Side-chain replacements in a minibinder against a DUF1858 domain

A histidine at the end of a helix marks this site on a bacterial DUF1858 domain-containing protein. Beside it lie an isoleucine and a long loop rich in cysteines and aliphatic residues. All structures and outcomes here are computational predictions, and none is an experimental measurement.

Target sequence: MNLKNDLGSQAIQDVLTSYPEIGEILQRYDIGCVTCKVGICLLKDVVSIHGLSKEDEAGIEAEINDYLTSKAA

Starting binder, 91 residues: SKRLRVIIEYEDGEPYAELDEEEFRQFSEREQRIIRNIIRMIKNYPKEFLKEKLPRPQEIIFELRGGEWVIVHLWVDEDGNVVLDIEFINN

The predicted pose of the binder on its target:
């Protein structure tokens, strides 16, 4: 998974705090609340541990990158 | 519920996972993929970082499509190994 701003390597709680809309993207792919209080659950890992299809992972990647592009513009 | 214990040991700083292969084979293909991805997630961290972050047992809890829940109990044992106790729970 290749996300802008190196977001894939950021802890999920930090990502959702900075970008709540990414939480909504994840929820559309049935990735809901993840309890992980220790900062070892990176955004990319949260996605991968859900065992999604390659199509769904690619869809998540595209939606997040499109969102981040729109924010930078 | 189904449960699998994984021990991540370190040899010269290199992590390797040990688990019961017979138990692992009883998980579905999707569950096996999830287990491998959880193991890979943990292996990506240096042992010393994990020892700092896991001074006591922690849990990672998430829901899969279809209503199954996954609970990962994790801690560092007295030998410095990372223990994962991965539980799949159907509703």
């Amino acid at each position: 998974m290749n996300l802008k701003n190196d977001l894939g390597s950021q802890a999920i709680q930090d990502v959702l705090t900075s970008y709540p809309e990414i939480g909504e993207i994840l929820q559309r792919y049935d990735i809901g609340c993840v309890t992980c209080k220790v900062g070892i659950c990176l955004l990319k890992d949260v996605v991968s541990i859900h065992g999604l299809s390659k199509e769904d992972e690619a869809g998540i990647e595209a939606e997040i990158n499109d969102y981040l592009t729109s924010k930078a513009a | 519920s189904k449960r699998l214990r994984v021990i991540i040991e370190y040899e010269d700083g290199e992590p390797y996972a040990e688990l019961d292969e017979e138990e692992f084979r009883q998980f579905s293909e999707r569950e096996q993929r999830i287990i491998r991805n959880i193991i890979r997630m943990i292996k990506n961290y240096p042992k010393e970082f994990l020892k700092e972050k896991l001074p006591r047992p922690q849990e990672i809890i998430f829901e899969l499509r279809g209503g199954e829940w996954v609970i990962v109990h994790l801690w560092v044992d007295e030998d410095g190994n990372v223990v994962l106790d991965i539980e799949f729970i159907n509703n």

The binder initially lays Ile34, Asn37, Ile38 and Met41 of its second helix against the target helix carrying Asp45, Ser48, Ile49 and His50. Its third strand follows the target loop, with binder Phe62 against target Val34, Ile49 and His50. All replacements are in the binder. Each mutant is made from and compared with the template, meaning the best design so far.

The Y45F mutant ranks about level with the template, which is retained. In a binder loop, Tyr45 touches target Ile40 and Leu42 and hydrogen-bonds to the Ile40 backbone. Phenylalanine gives up that bond but keeps the ring contacts, while binder Arg40 gains a salt bridge to target Asp45. The hydroxyl appears dispensable here.

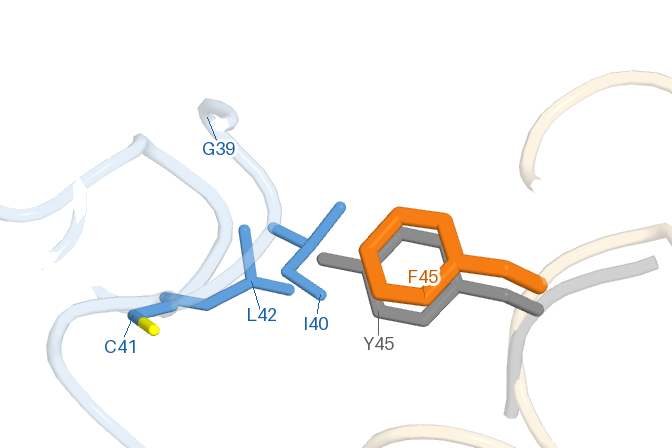
Y45F beside target Ile40 and Leu42, with the old side chain in gray, the new one in orange and target residues in blue. Dashes in these pictures mark polar contacts in a single prediction; the discussion ignores those that don't recur across predictions.

F62Y is predicted to destabilize the complex severely and is discarded. The mutant cannot be placed reliably on the target. Since Phe62 sits against target Val34, Ile49 and His50, the likely difficulty is an added hydroxyl in a close, largely nonpolar space with no suitable partner.

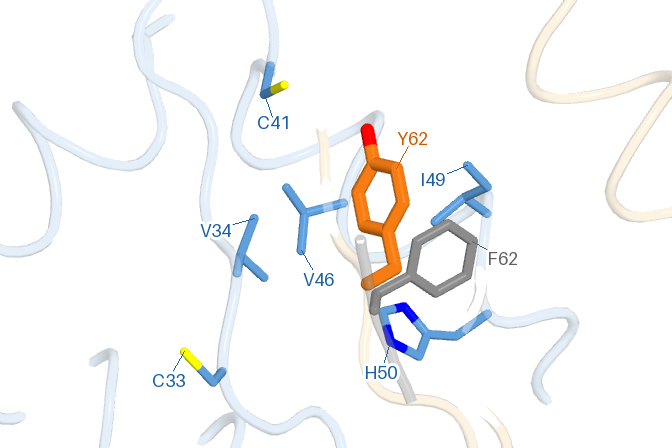
F62Y among target Val34, Ile49 and His50.

K53E leaves the ranking essentially unchanged and is not adopted. Lys53, in the binder's third helix, only grazes target Val38 and Ile40, and glutamate grazes Val38 alone. Charge seems to matter little at so marginal a contact.

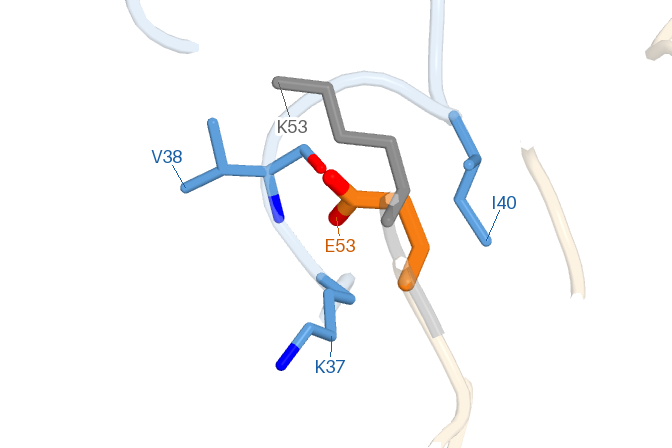
K53E near target Lys37, Val38 and Ile40.

Together, I42F and F62Y rank far lower, and neither is kept. No dependable binding arrangement emerges. Ile42, in the binder's second helix, has only slight contact with target Ile40. Because F62Y alone is similarly damaging, the effect of the larger residue at 42 cannot be read.

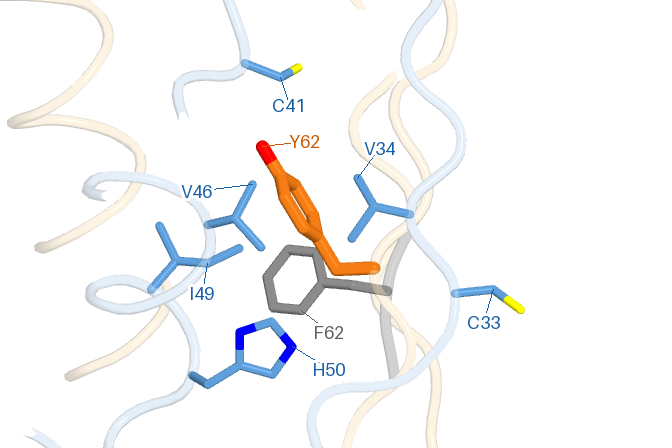
F62Y in the double mutant, with target Val34, Ile49 and His50.

With R65M the modelled interface deteriorates, so the template stands. Arg65, in the loop after the binder's third strand, forms salt bridges with target Asp30 and Asp56 and a hydrogen bond to the target Tyr29 backbone. Methionine still touches Asp30 but supplies none of these polar interactions, which probably explains the decline.

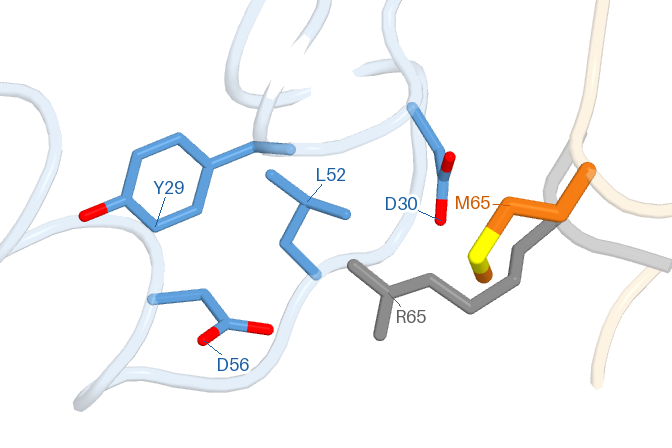
R65M near target Tyr29, Asp30 and Asp56.

F49E outperforms the template in silico and is carried forward. Phe49, in the binder's third helix, only brushes target Ile40, and glutamate has no persistent target contact. Nearby, binder Leu50 now meets target Ile40, and binder Lys53 and Ile60 meet target Val38, although binder Tyr45 loses its hydrogen bond and Phe62 its contact with target His50. Removing the ring may let the helix settle against the target loop.

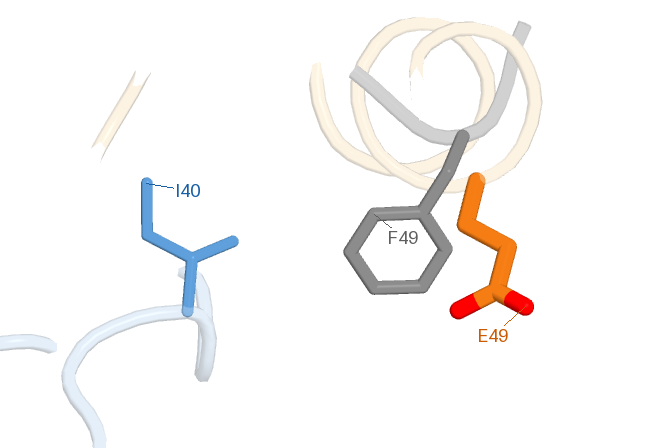
F49E near target Ile40.

The combination of L50A and I60Y is expected to reduce affinity sharply and is set aside. Binder Leu50 covers target Ile40, while Ile60, on the third strand, lies against target Cys36, Val38, Ile40 and Cys41. The mutant has no trustworthy docked structure. Alanine could leave a gap and tyrosine could crowd the loop, but their effects are not separated.

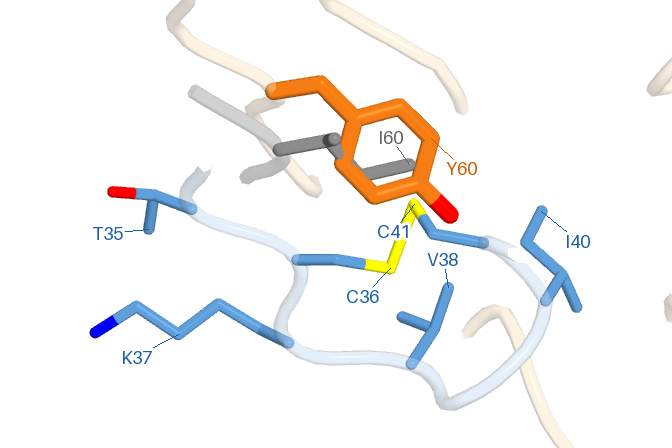
I60Y beside target Cys36, Val38, Ile40 and Cys41.

Y45R with E63K is predicted to stabilize the complex, and both enter the template. Binder Arg45 skims target Ile40 and Leu42, where tyrosine rested firmly on Ile40. On the third strand, Lys63 keeps the main-chain hydrogen bond to target Cys33 but gives up glutamate's other contacts with target Gly32, Cys33 and His50. Binder Ile34 and Phe62 both regain contact with target His50. Added positive charge may suit this acidic target, although this pair alone cannot apportion the gain.

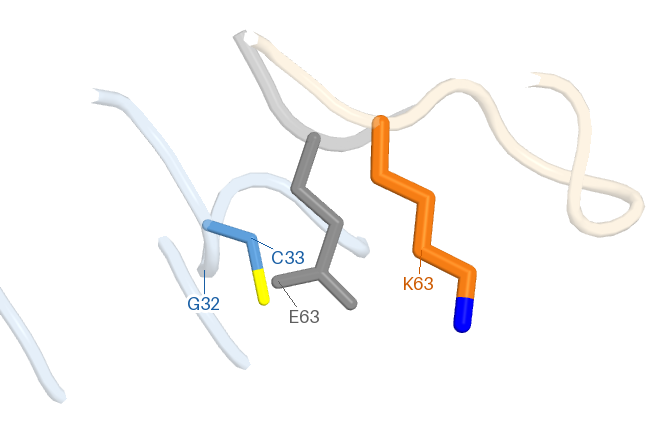
E63K beside target Gly32 and Cys33.

The L64M and L74E double mutant underperforms badly in silico and is dropped. Binder Leu64 normally rests against target His50, and Leu74, on the fourth strand, lies at the fringe of target Ile40. The mutant's position on the target is uncertain. A more flexible side chain at the histidine or a charge in a nonpolar setting could be responsible.

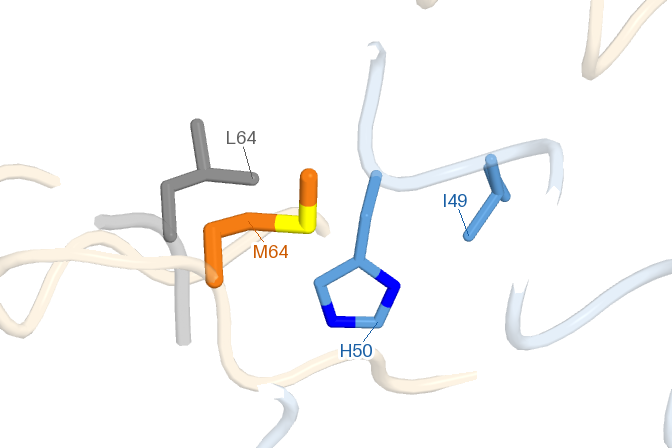
L64M beside target Ile49 and His50.

I42V ranks lower, leaving isoleucine in place. Either residue makes only glancing contact with target Ile40. However, binder Arg33, Ile34 and Asn37 lose contacts with target Gly51, His50 and Ser48, respectively, while binder Arg45 and Ile60 gain contacts with the target loop. The missing methyl group may help position the binder's second helix.

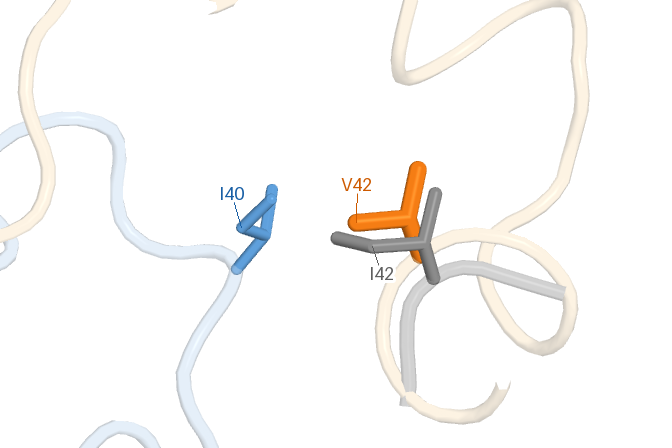
I42V near target Ile40.

R45S causes a large deterioration in the modelled interface and is rejected. Serine retains a faint contact with target Ile40 but no longer reaches Leu42, and binder Ile34 loses target His50. These small changes do not fully explain the drop. Tyrosine, phenylalanine and arginine all serve at this position in their respective backgrounds, suggesting that side-chain size matters.

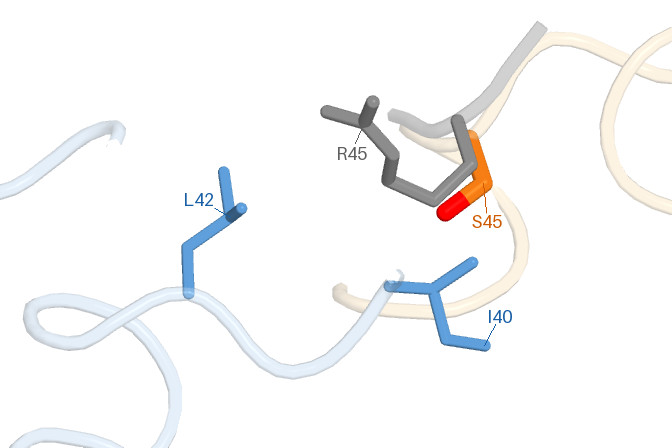
R45S near target Ile40 and Leu42.

M41R is predicted to destabilize the complex greatly and is not retained. Binder Met41 fits against target Cys41, Asp45 and Ile49, whereas the arginine mutant yields no credible complex. Although the aspartate might seem to invite a positive charge, its nonpolar neighbours probably make a guanidinium group costly to bury.

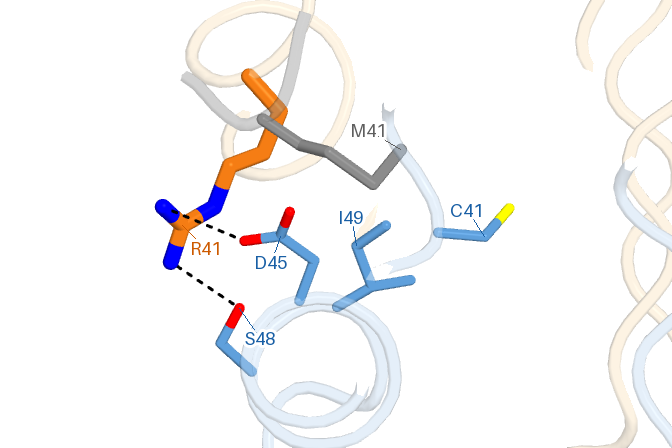
M41R among target Cys41, Asp45 and Ile49.

M41Q also ranks far below the template, so methionine stays. Glutamine is neutral and close to methionine in length, yet again the binder finds no reliable placement. Taken with the arginine result, this suggests that the surface between target Cys41 and Ile49 needs a hydrophobic partner.

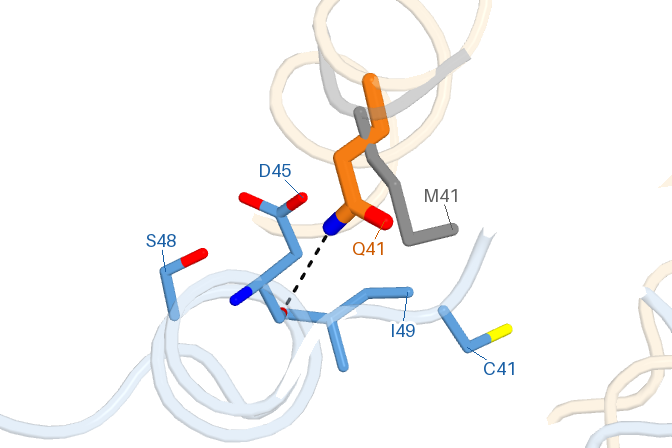
M41Q among target Cys41, Asp45 and Ile49.

Q58H is expected to enhance affinity and joins the template. At this position on the binder's third strand, glutamine and histidine both lie against target Val38, and no other contact changes. The flat, more rigid ring may cover the valine better, but the contacts themselves do not show why the mutant gains.

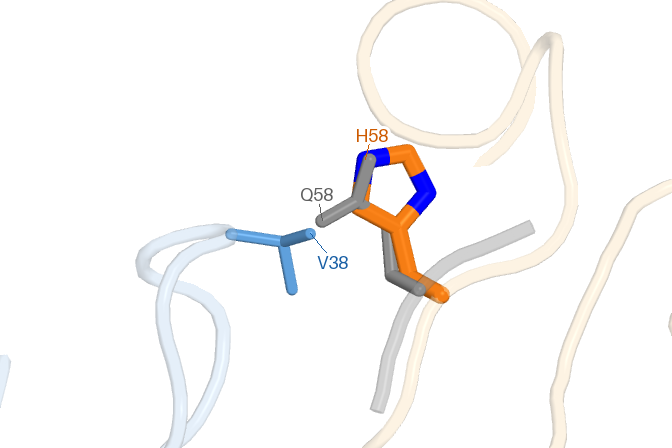
Q58H beside target Val38.

The reversion K63E underperforms by a wide margin in silico, and lysine is kept. Glutamate recovers contacts with target Gly32 and Cys33, but binder Ile34 and Phe62 lose target His50, and binder Arg33 loses its hydrogen bond to target Gly51. This isolates a benefit of Lys63 in the present template. Glutamate may draw the binder toward the loop at the expense of the histidine, or be disfavored by nearby target Asp30.

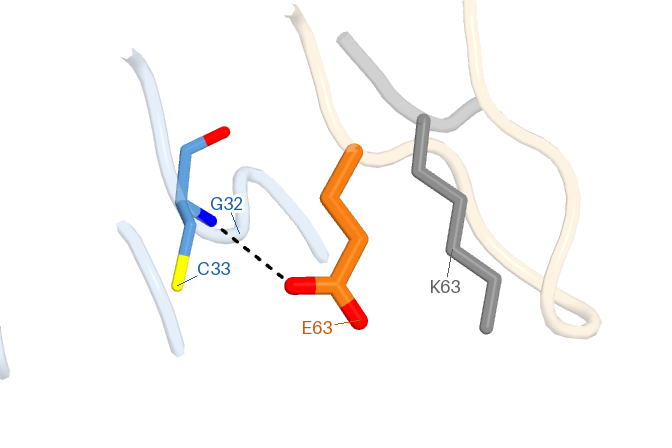
K63E beside target Gly32 and Cys33.

With L74I the modelled interface deteriorates markedly, and the replacement is abandoned. Both isomers are at the margin of target Ile40, yet binder Arg33, Ile34 and Asn37 lose the same contacts as with I42V. Branching closer to the backbone may alter the binder's internal packing and so shift its second helix.

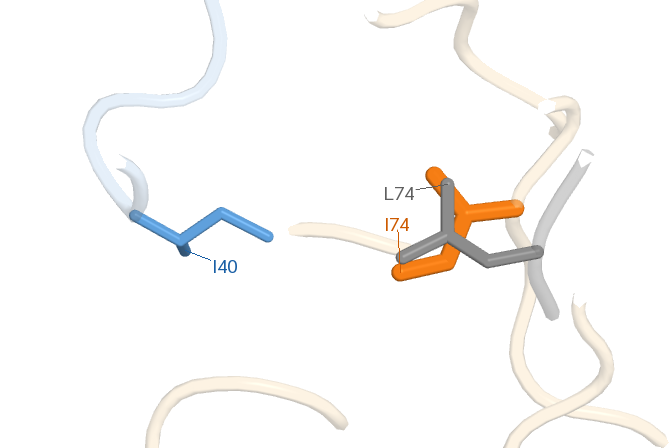
L74I near target Ile40.

Paired, K63E and R65K rank much lower, and the template is unchanged. Binder Glu63 adds hydrogen bonding to target Cys33 and His50, but binder Ile34 and Phe62 again lose their contact with the histidine. Lys65 touches target Asp30 without arginine's salt bridges or its bond to target Tyr29. Positive charge alone thus does not reproduce those interactions, although K63E by itself could account for the drop.

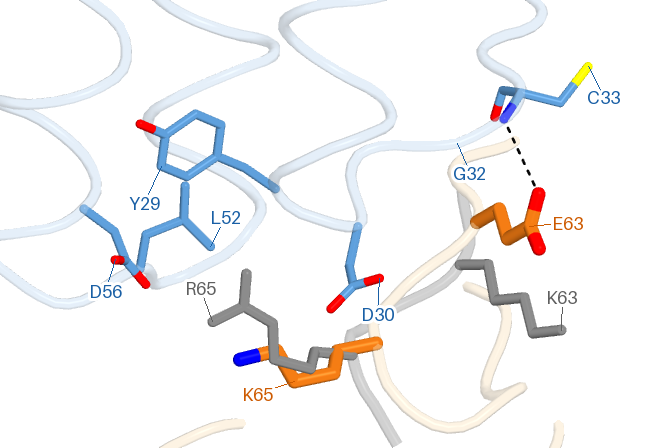
K63E and R65K with target Tyr29, Asp30, Cys33 and Asp56.

K51L is predicted to destabilize the complex and is not carried forward. Neither residue at this position in the binder's third helix makes lasting contact with the target. Even so, binder Met41 loses target Ile49, and binder Lys63 and Arg65 lose hydrogen bonds to the backbones of target Cys33 and Tyr29. The effect appears indirect, and its origin is unclear.

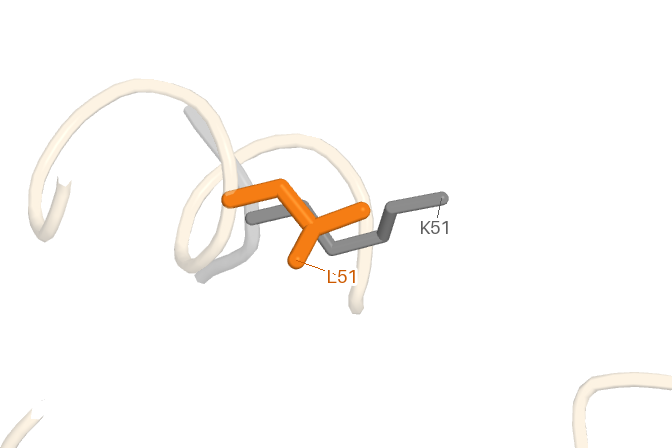
K51L, with no target residue close enough to be drawn.

The best design overall carries Y45R, F49E, Q58H and E63K. It ranks far above the starting binder, and its interface is predicted with confidence.

Final sequence: SKRLRVIIEYEDGEPYAELDEEEFRQFSEREQRIIRNIIRMIKNRPKEELKEKLPRPHEIIFKLRGGEWVIVHLWVDEDGNVVLDIEFINN

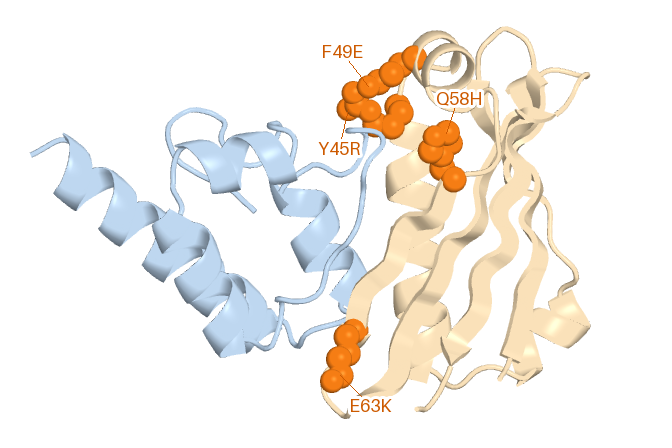
The final complex, with the target in pale blue, the binder in pale orange and side chains that differ from the start as orange spheres.

The predictions favor a binder that covers target Ile49 and His50 with nonpolar side chains, here Ile34, Ile38, Met41, Phe62 and Leu64, edged by hydrogen bonds from Arg33 and Asn37. Along the target loop they favor main-chain pairing through binder positions 61 and 63, aliphatic residues at 50 and 60, and histidine over glutamine at 58, facing target Val38. Binder Arg65 suits target Asp30 and Asp56, lysine is preferred to glutamate at 63, position 45 appears to need a large side chain, and glutamate is preferred to phenylalanine at 49. The changes to avoid are polar groups at binder positions 41 and 62, loss of the arginine at 65, and the seemingly mild I42V, L74I and K51L, which lower the ranking despite making little or no contact with the target.